Engineer: An aspartate sits on a loop at this site on YjbL, a UPF0738 protein from Heyndrickxia, and the binder facing it is a nanobody.

The target sequence is: MRKIIELGRPEWEGDTLVLHCSDPSVSLEHLRPCGQMIVDSDACAFIYLAEVDGEDDYTYLFLPVPVWHGLRSAVLEHKRVVAVSKDAKLELVQLEDEFRYLLENIRGNSNYGNKMLENVEAIFSVE

The starting nanobody is: DVQLVESGGGLVQPGGSLRLSCAASGFAGVIRLMGWFRQAPGKEREFIGAIYANEGTTYYADSEQGRFTISRDNSKNTLYLQMNSLRPEDTAVYYCAKILRSPSPIIRAKDVLYWGQGTLVTVSS

Predicted starting complex, target first:
Amino acid sequence: MRKIIELGRPEWEGDTLVLHCSDPSVSLEHLRPCGQMIVDSDACAFIYLAEVDGEDDYTYLFLPVPVWHGLRSAVLEHKRVVAVSKDAKLELVQLEDEFRYLLENIRGNSNYGNKMLENVEAIFSVE
Amino acid sequence: DVQLVESGGGLVQPGGSLRLSCAASGFAGVIRLMGWFRQAPGKEREFIGAIYANEGTTYYADSEQGRFTISRDNSKNTLYLQMNSLRPEDTAVYYCAKILRSPSPIIRAKDVLYWGQGTLVTVSS
């Protein structure tokens, strides 16, 4: 069973973009960042991969459209992005490099579907 | 509430055929990329192939030898696997999957967001 954690409510704390777990009962304790990102086109969400020592499956941190403007700013200004729960903080290391790589791959790529392409173009245009 | 439920597994003799189905429910629309994996006893889950919703484009693992055909019915959010010329080494639990997108051309078990519970296919005399 894949574990999914939705992130939302982007807030700036100094030079750090903070993303909060949408479900307040969720814990980020024991998670380690994998430095890798993937896409769920059907949900129009980017996904940051995390894992727990001794477990084979990833924990999937969903970055849905509501956090995309914050992510755009963080990437353009080279700021840290941190996910928080009541009991832990998890820095999303290597997010900028992974995100830029995904955006390059998505541009003009019909394999991601029109809905994903349109939302990415609207928010992350590189003109 | 999301579920993938496989059916159609069973016992079949070598050289026989089976058609597996996977019904998807609880999803907010057509799943863009669905596919099949299998797991033989004592082995890792192995990618078989996948199919896109809108284009109908199929992608099979490099090890696939043309005996299996993937198709889908988008109106029912249902995925199919037609298996022909079955061999004893095809004995495995077969899993339906919703597959996430990445820049990598290789589809791995780690790219699967949702798994079905699996259906057992046994190929034996």

Analyst: That aspartate is the target's D42. Nearby target strands present I38, D40, I47 and Y60, and helices present Y101, L102, N111 and Y112. The nanobody reaches them mostly through CDR3, and its numbering is sequential along the chain. Every structure and effect on binding here is computed, not measured.

Engineer: Would swapping the parent sequence for the P103S design improve our binder?

Analyst: No, it is a large predicted setback. P103, in CDR3, rests against the target's helical Y101, L102 and N105. With serine, no reliable binding pose emerges. A short polar side chain may give up the ring's packing and stiffness while offering nothing in exchange.

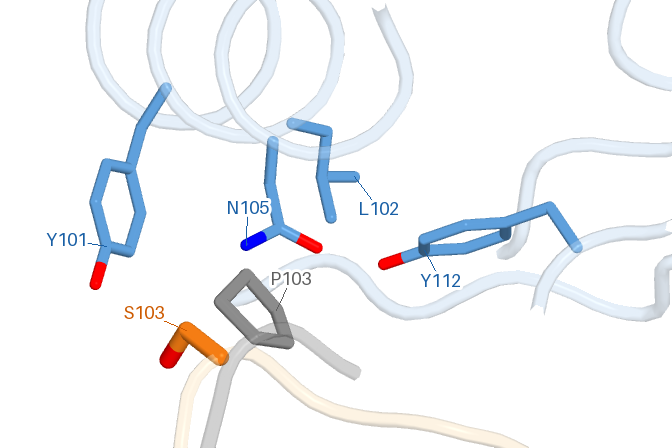
P103S is overlaid on the parent pose near target Y101, L102, N105 and Y112, with the old side chain gray, the new one orange and target residues blue. In every panel, a dashed line is a polar contact in that particular model; some don't hold up in repeat predictions, and the text doesn't count them.

Engineer: So if I introduce K98S, does binding go down?

Analyst: Yes, predicted binding drops sharply. K98, in CDR3, forms salt bridges with the target's D40 and D42. Serine has neither the charge nor the reach, which probably explains why this design has no trustworthy placement.

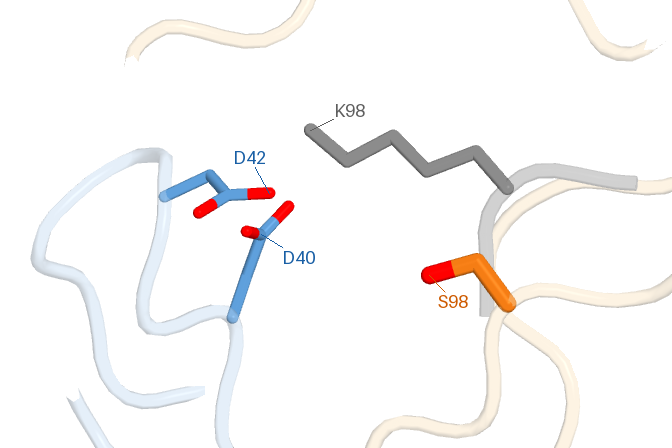
K98S is shown with target D40 and D42.

Engineer: If I31N goes into the binder, is the complex more or less stable?

Analyst: Far less stable, as predicted. I31, in CDR1, only grazes the target's D42, yet asparagine leaves the whole pose uncertain. The contacts don't explain this; perhaps isoleucine supports the shape of its own loop.

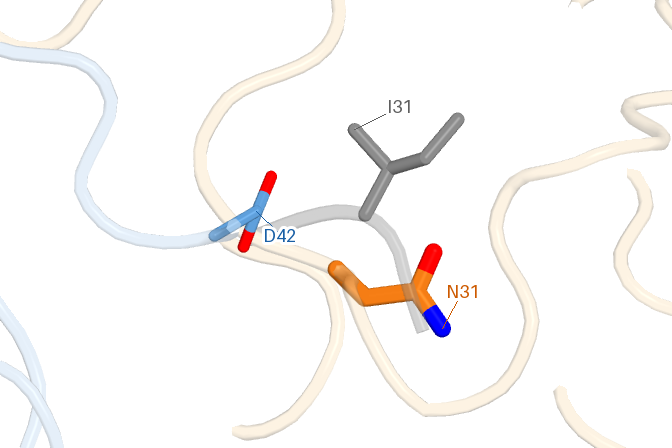
I31N is overlaid on the parent pose beside target D42.

Engineer: Is K98E likely to harm binding?

Analyst: Yes, it is predicted to be very harmful. Glutamate puts a negative charge where lysine pairs with the target's D40 and D42, and no convincing complex results. Repulsion is plausible, but neutral serine also fares badly, so losing the lysine may be enough.

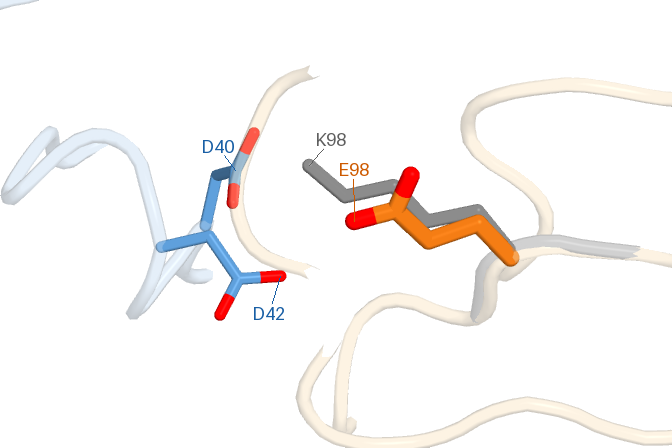
K98E is overlaid on the parent pose beside target D40 and D42.

Engineer: Would P103N make the binder better?

Analyst: Probably not; predicted binding looks unchanged. Asparagine still packs against the target's Y101 and L102, and it hydrogen bonds to E98 and N105. Elsewhere, binder N54 gains a bond to the target's S110 backbone, while binder L100 loses touch with target I47. The new bonds may compensate for the ring in a way serine cannot. The parent sequence keeps proline.

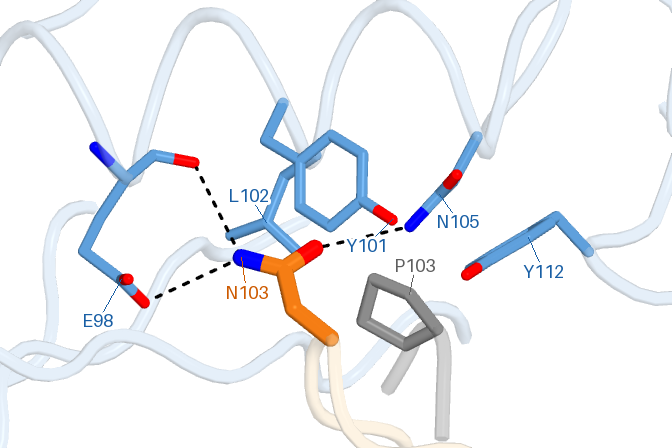
P103N is shown with target E98, Y101, L102, N105 and Y112.

Engineer: In short, what is the expected effect of R32K?

Analyst: Essentially none is expected. R32, in CDR1, lies against the target's Y112 and G113 and makes a backbone hydrogen bond to D42. Lysine keeps that bond and the G113 contact, and trades Y112 for packing against S41 and D42 and a salt bridge to D42. The exchange appears to even out, so it isn't kept.

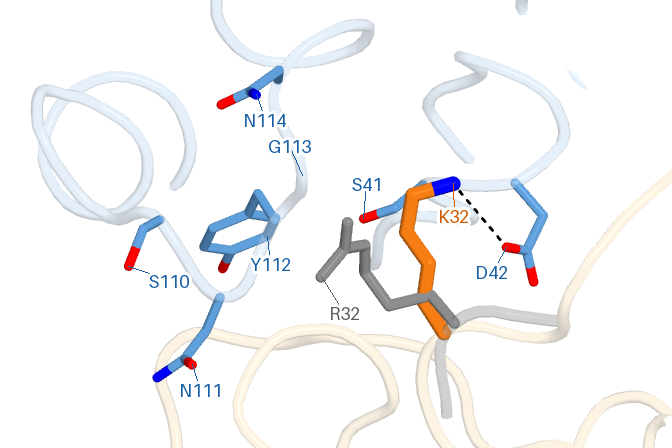
R32K is shown with target S41, D42 and S110 through N114.

Engineer: Would replacing the parent sequence with the R32S design improve things?

Analyst: Yes, it is a predicted improvement. Serine gives up arginine's packing against the target's Y112 and G113, keeps the backbone bond to D42, and adds hydrogen bonds to S41 and D42. A small hydroxyl group seems to suit this polar loop better than a long, positive side chain. R32S enters the parent sequence.

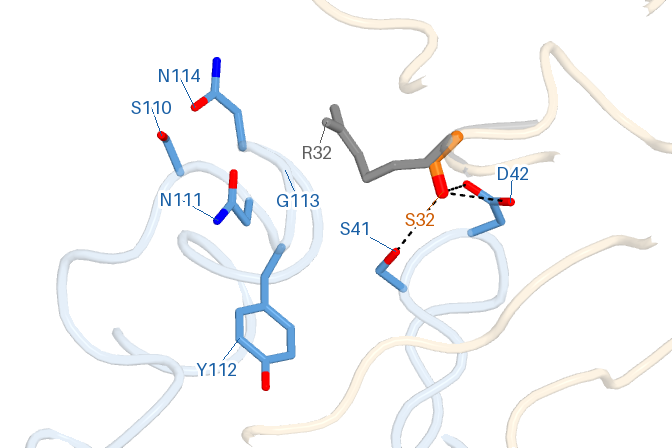
R32S is shown with target S41, D42 and S110 through N114.

Engineer: If I introduce Y114I, does binding go down?

Analyst: No, predicted binding holds steady. Y114, in CDR3, leans on the target's I4, whereas isoleucine finds no lasting partner. Binder F27 picks up target D42, and binder L100 loses target I47. The tyrosine's contact looks dispensable, but the parent sequence stays as it is.

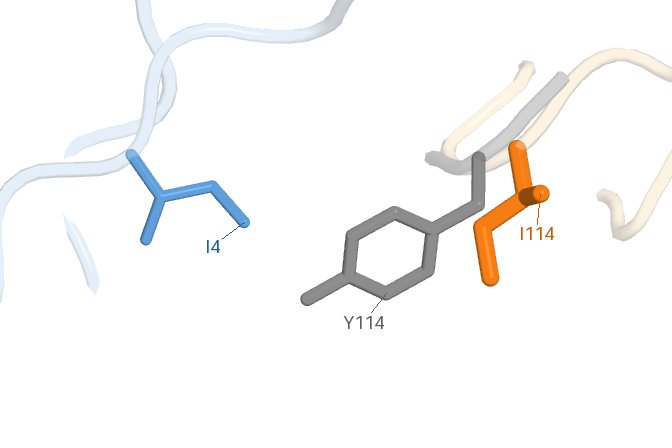
Y114I is shown with target I4.

Engineer: With A109V, would the complex be more or less stable?

Analyst: More stable, by prediction. Both alanine and valine at this CDR3 position hydrogen bond through their backbone to the target's R2. The difference is next door, where binder K110 gains a hydrogen bond to target Q36. Branched valine may steady the loop in a shape that allows this. The mutation carries forward alongside R32S.

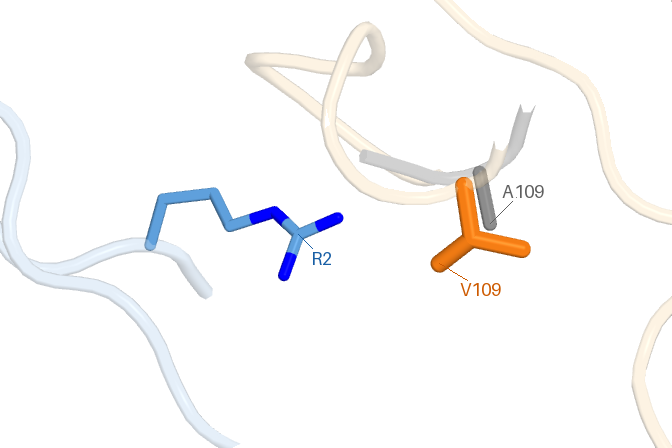
A109V is shown with target R2.

Engineer: Is S102P likely to be harmful?

Analyst: Yes, it is expected to do severe harm. S102, in CDR3, sits against the target's I38, while proline leaves I38 and merely brushes Y112. Binder P103 also loses target N105, although binder V112 gains a backbone bond to target Y60. Consecutive prolines may force the loop into a shape that fits poorly.

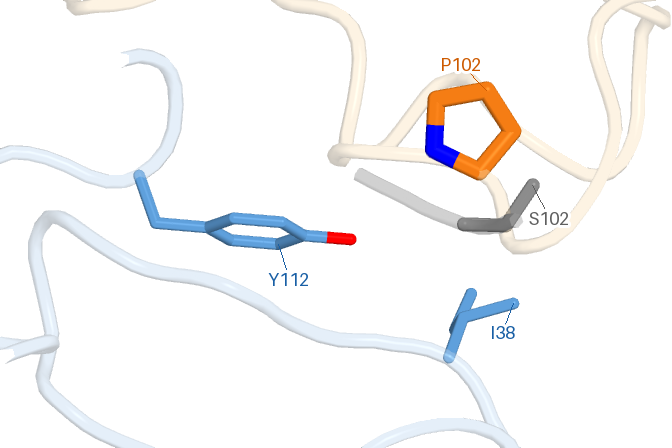
S102P is shown with target I38 and Y112.

Engineer: Would Y59S make the binder better?

Analyst: Probably not; the prediction looks unchanged. Y59, in CDR2, only skims the target's N111, and serine makes no consistent contact. The ring apparently contributes little at this edge, and the mutation isn't adopted.

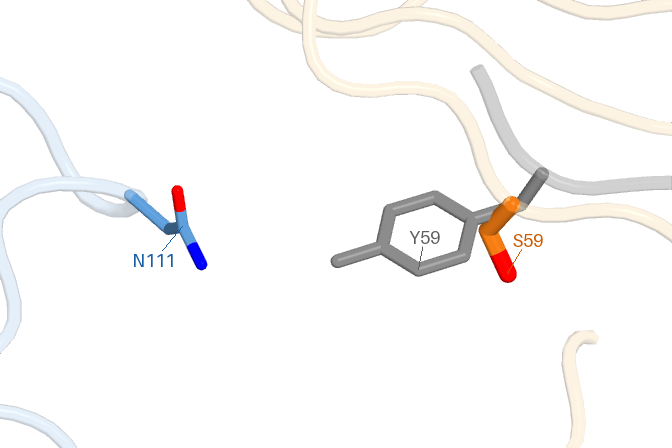
Y59S is shown with target N111.

Engineer: What is the expected effect of R101Q on binding?

Analyst: It is expected to enhance binding. R101, in CDR3, pairs backbone to backbone with the target's V39, hydrogen bonds to the N111 backbone and lies against Y112. Glutamine preserves all of this and adds a hydrogen bond to target S41, so its shorter, neutral amide seems a closer fit. Elsewhere, binder D111 and L113 gain packing against target I38 and R2, respectively, while binder K98 stops packing against D42 but keeps its salt bridges. R101Q joins the parent sequence.

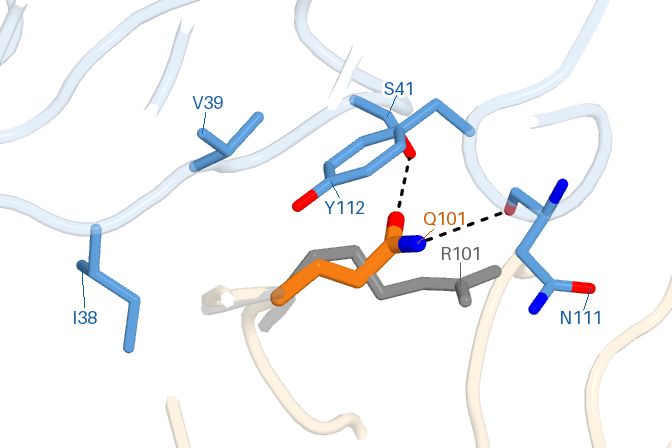
R101Q is shown with target I38, V39, S41, N111 and Y112.

Engineer: Would swapping the parent sequence for the D111N design improve it?

Analyst: No, it is predicted to be a lateral change. The binder's D111, in CDR3, rests on target I38. Asparagine hardly reaches it, and binder L113 loses target R2. Neither those contacts nor the negative charge appears decisive, and aspartate stays.

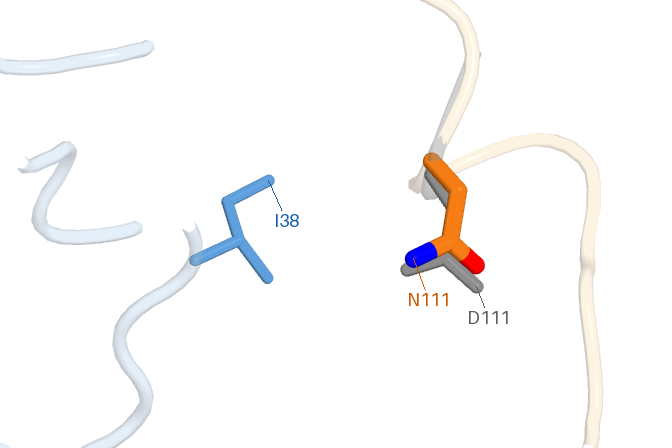
D111N is shown with target I38.

Engineer: So if I introduce L100F, does binding go down?

Analyst: Yes, predicted binding drops. L100, in CDR3, nestles among the target's strand residues I38, V39, D40, I47 and Y60. Phenylalanine reaches F62 but loses V39. Meanwhile, binder L113 comes away from target I4 and F62, and binder D111 from I38. The larger ring probably crowds its neighbours off a surface that leucine already fills.

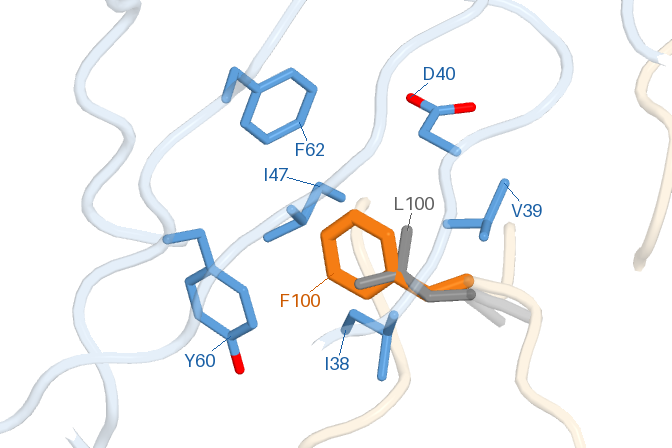
L100F is shown with target I38, V39, D40, I47, Y60 and F62.

Engineer: If T57S goes in, is the complex more or less stable?

Analyst: About equally stable, as modelled. Threonine and serine at this CDR2 position both make only glancing contact with the target's N111, so the methyl group seems to matter little. The parent sequence keeps threonine.

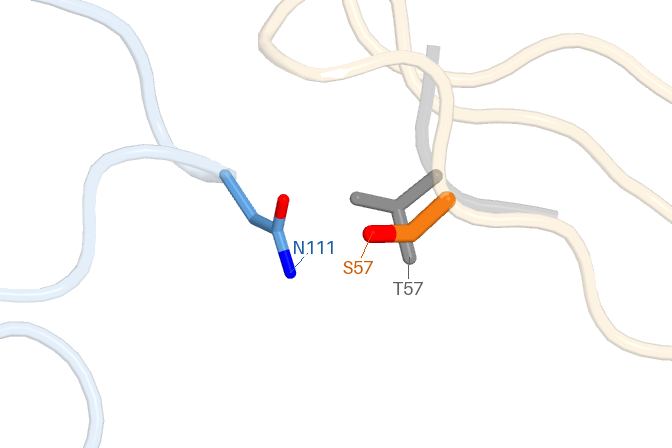
T57S is shown with target N111.

Engineer: Which design ranks highest overall?

Analyst: R32S/A109V/R101Q does. Its predicted binding is far better than that of the starting nanobody, and its interface is modelled with confidence.

Its sequence is: DVQLVESGGGLVQPGGSLRLSCAASGFAGVISLMGWFRQAPGKEREFIGAIYANEGTTYYADSEQGRFTISRDNSKNTLYLQMNSLRPEDTAVYYCAKILQSPSPIIRVKDVLYWGQGTLVTVSS

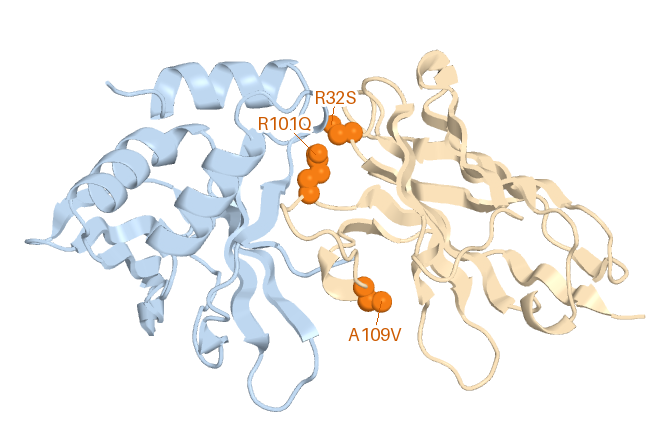
The whole complex is shown with the target pale blue, the binder pale orange and the R32S/A109V/R101Q side chains as orange spheres.

Engineer: What does this target want from a binder?

Analyst: Around the target's D40, S41 and D42, the predictions favor a positive lysine at binder position 98 and neutral hydrogen bonding side chains nearby: serine at 32 and glutamine at 101. Both outrank arginine, so an acidic patch does not call for positive charge everywhere.

On the target's strands, they favor leucine at binder position 100, with room for L113 beside it, and valine at 109, whose benefit seems indirect. Against the helix bearing target Y101 and L102, binder position 103 can be proline, which packs, or asparagine, which packs and hydrogen bonds. Binder positions 57, 59, 111 and 114 tolerate the mutations tried, without gain.

The predictions favor keeping the binder's I31 and S102, modest as their contacts are, and avoiding asparagine at 31, serine or glutamate at 98, phenylalanine at 100, proline at 102 and serine at 103.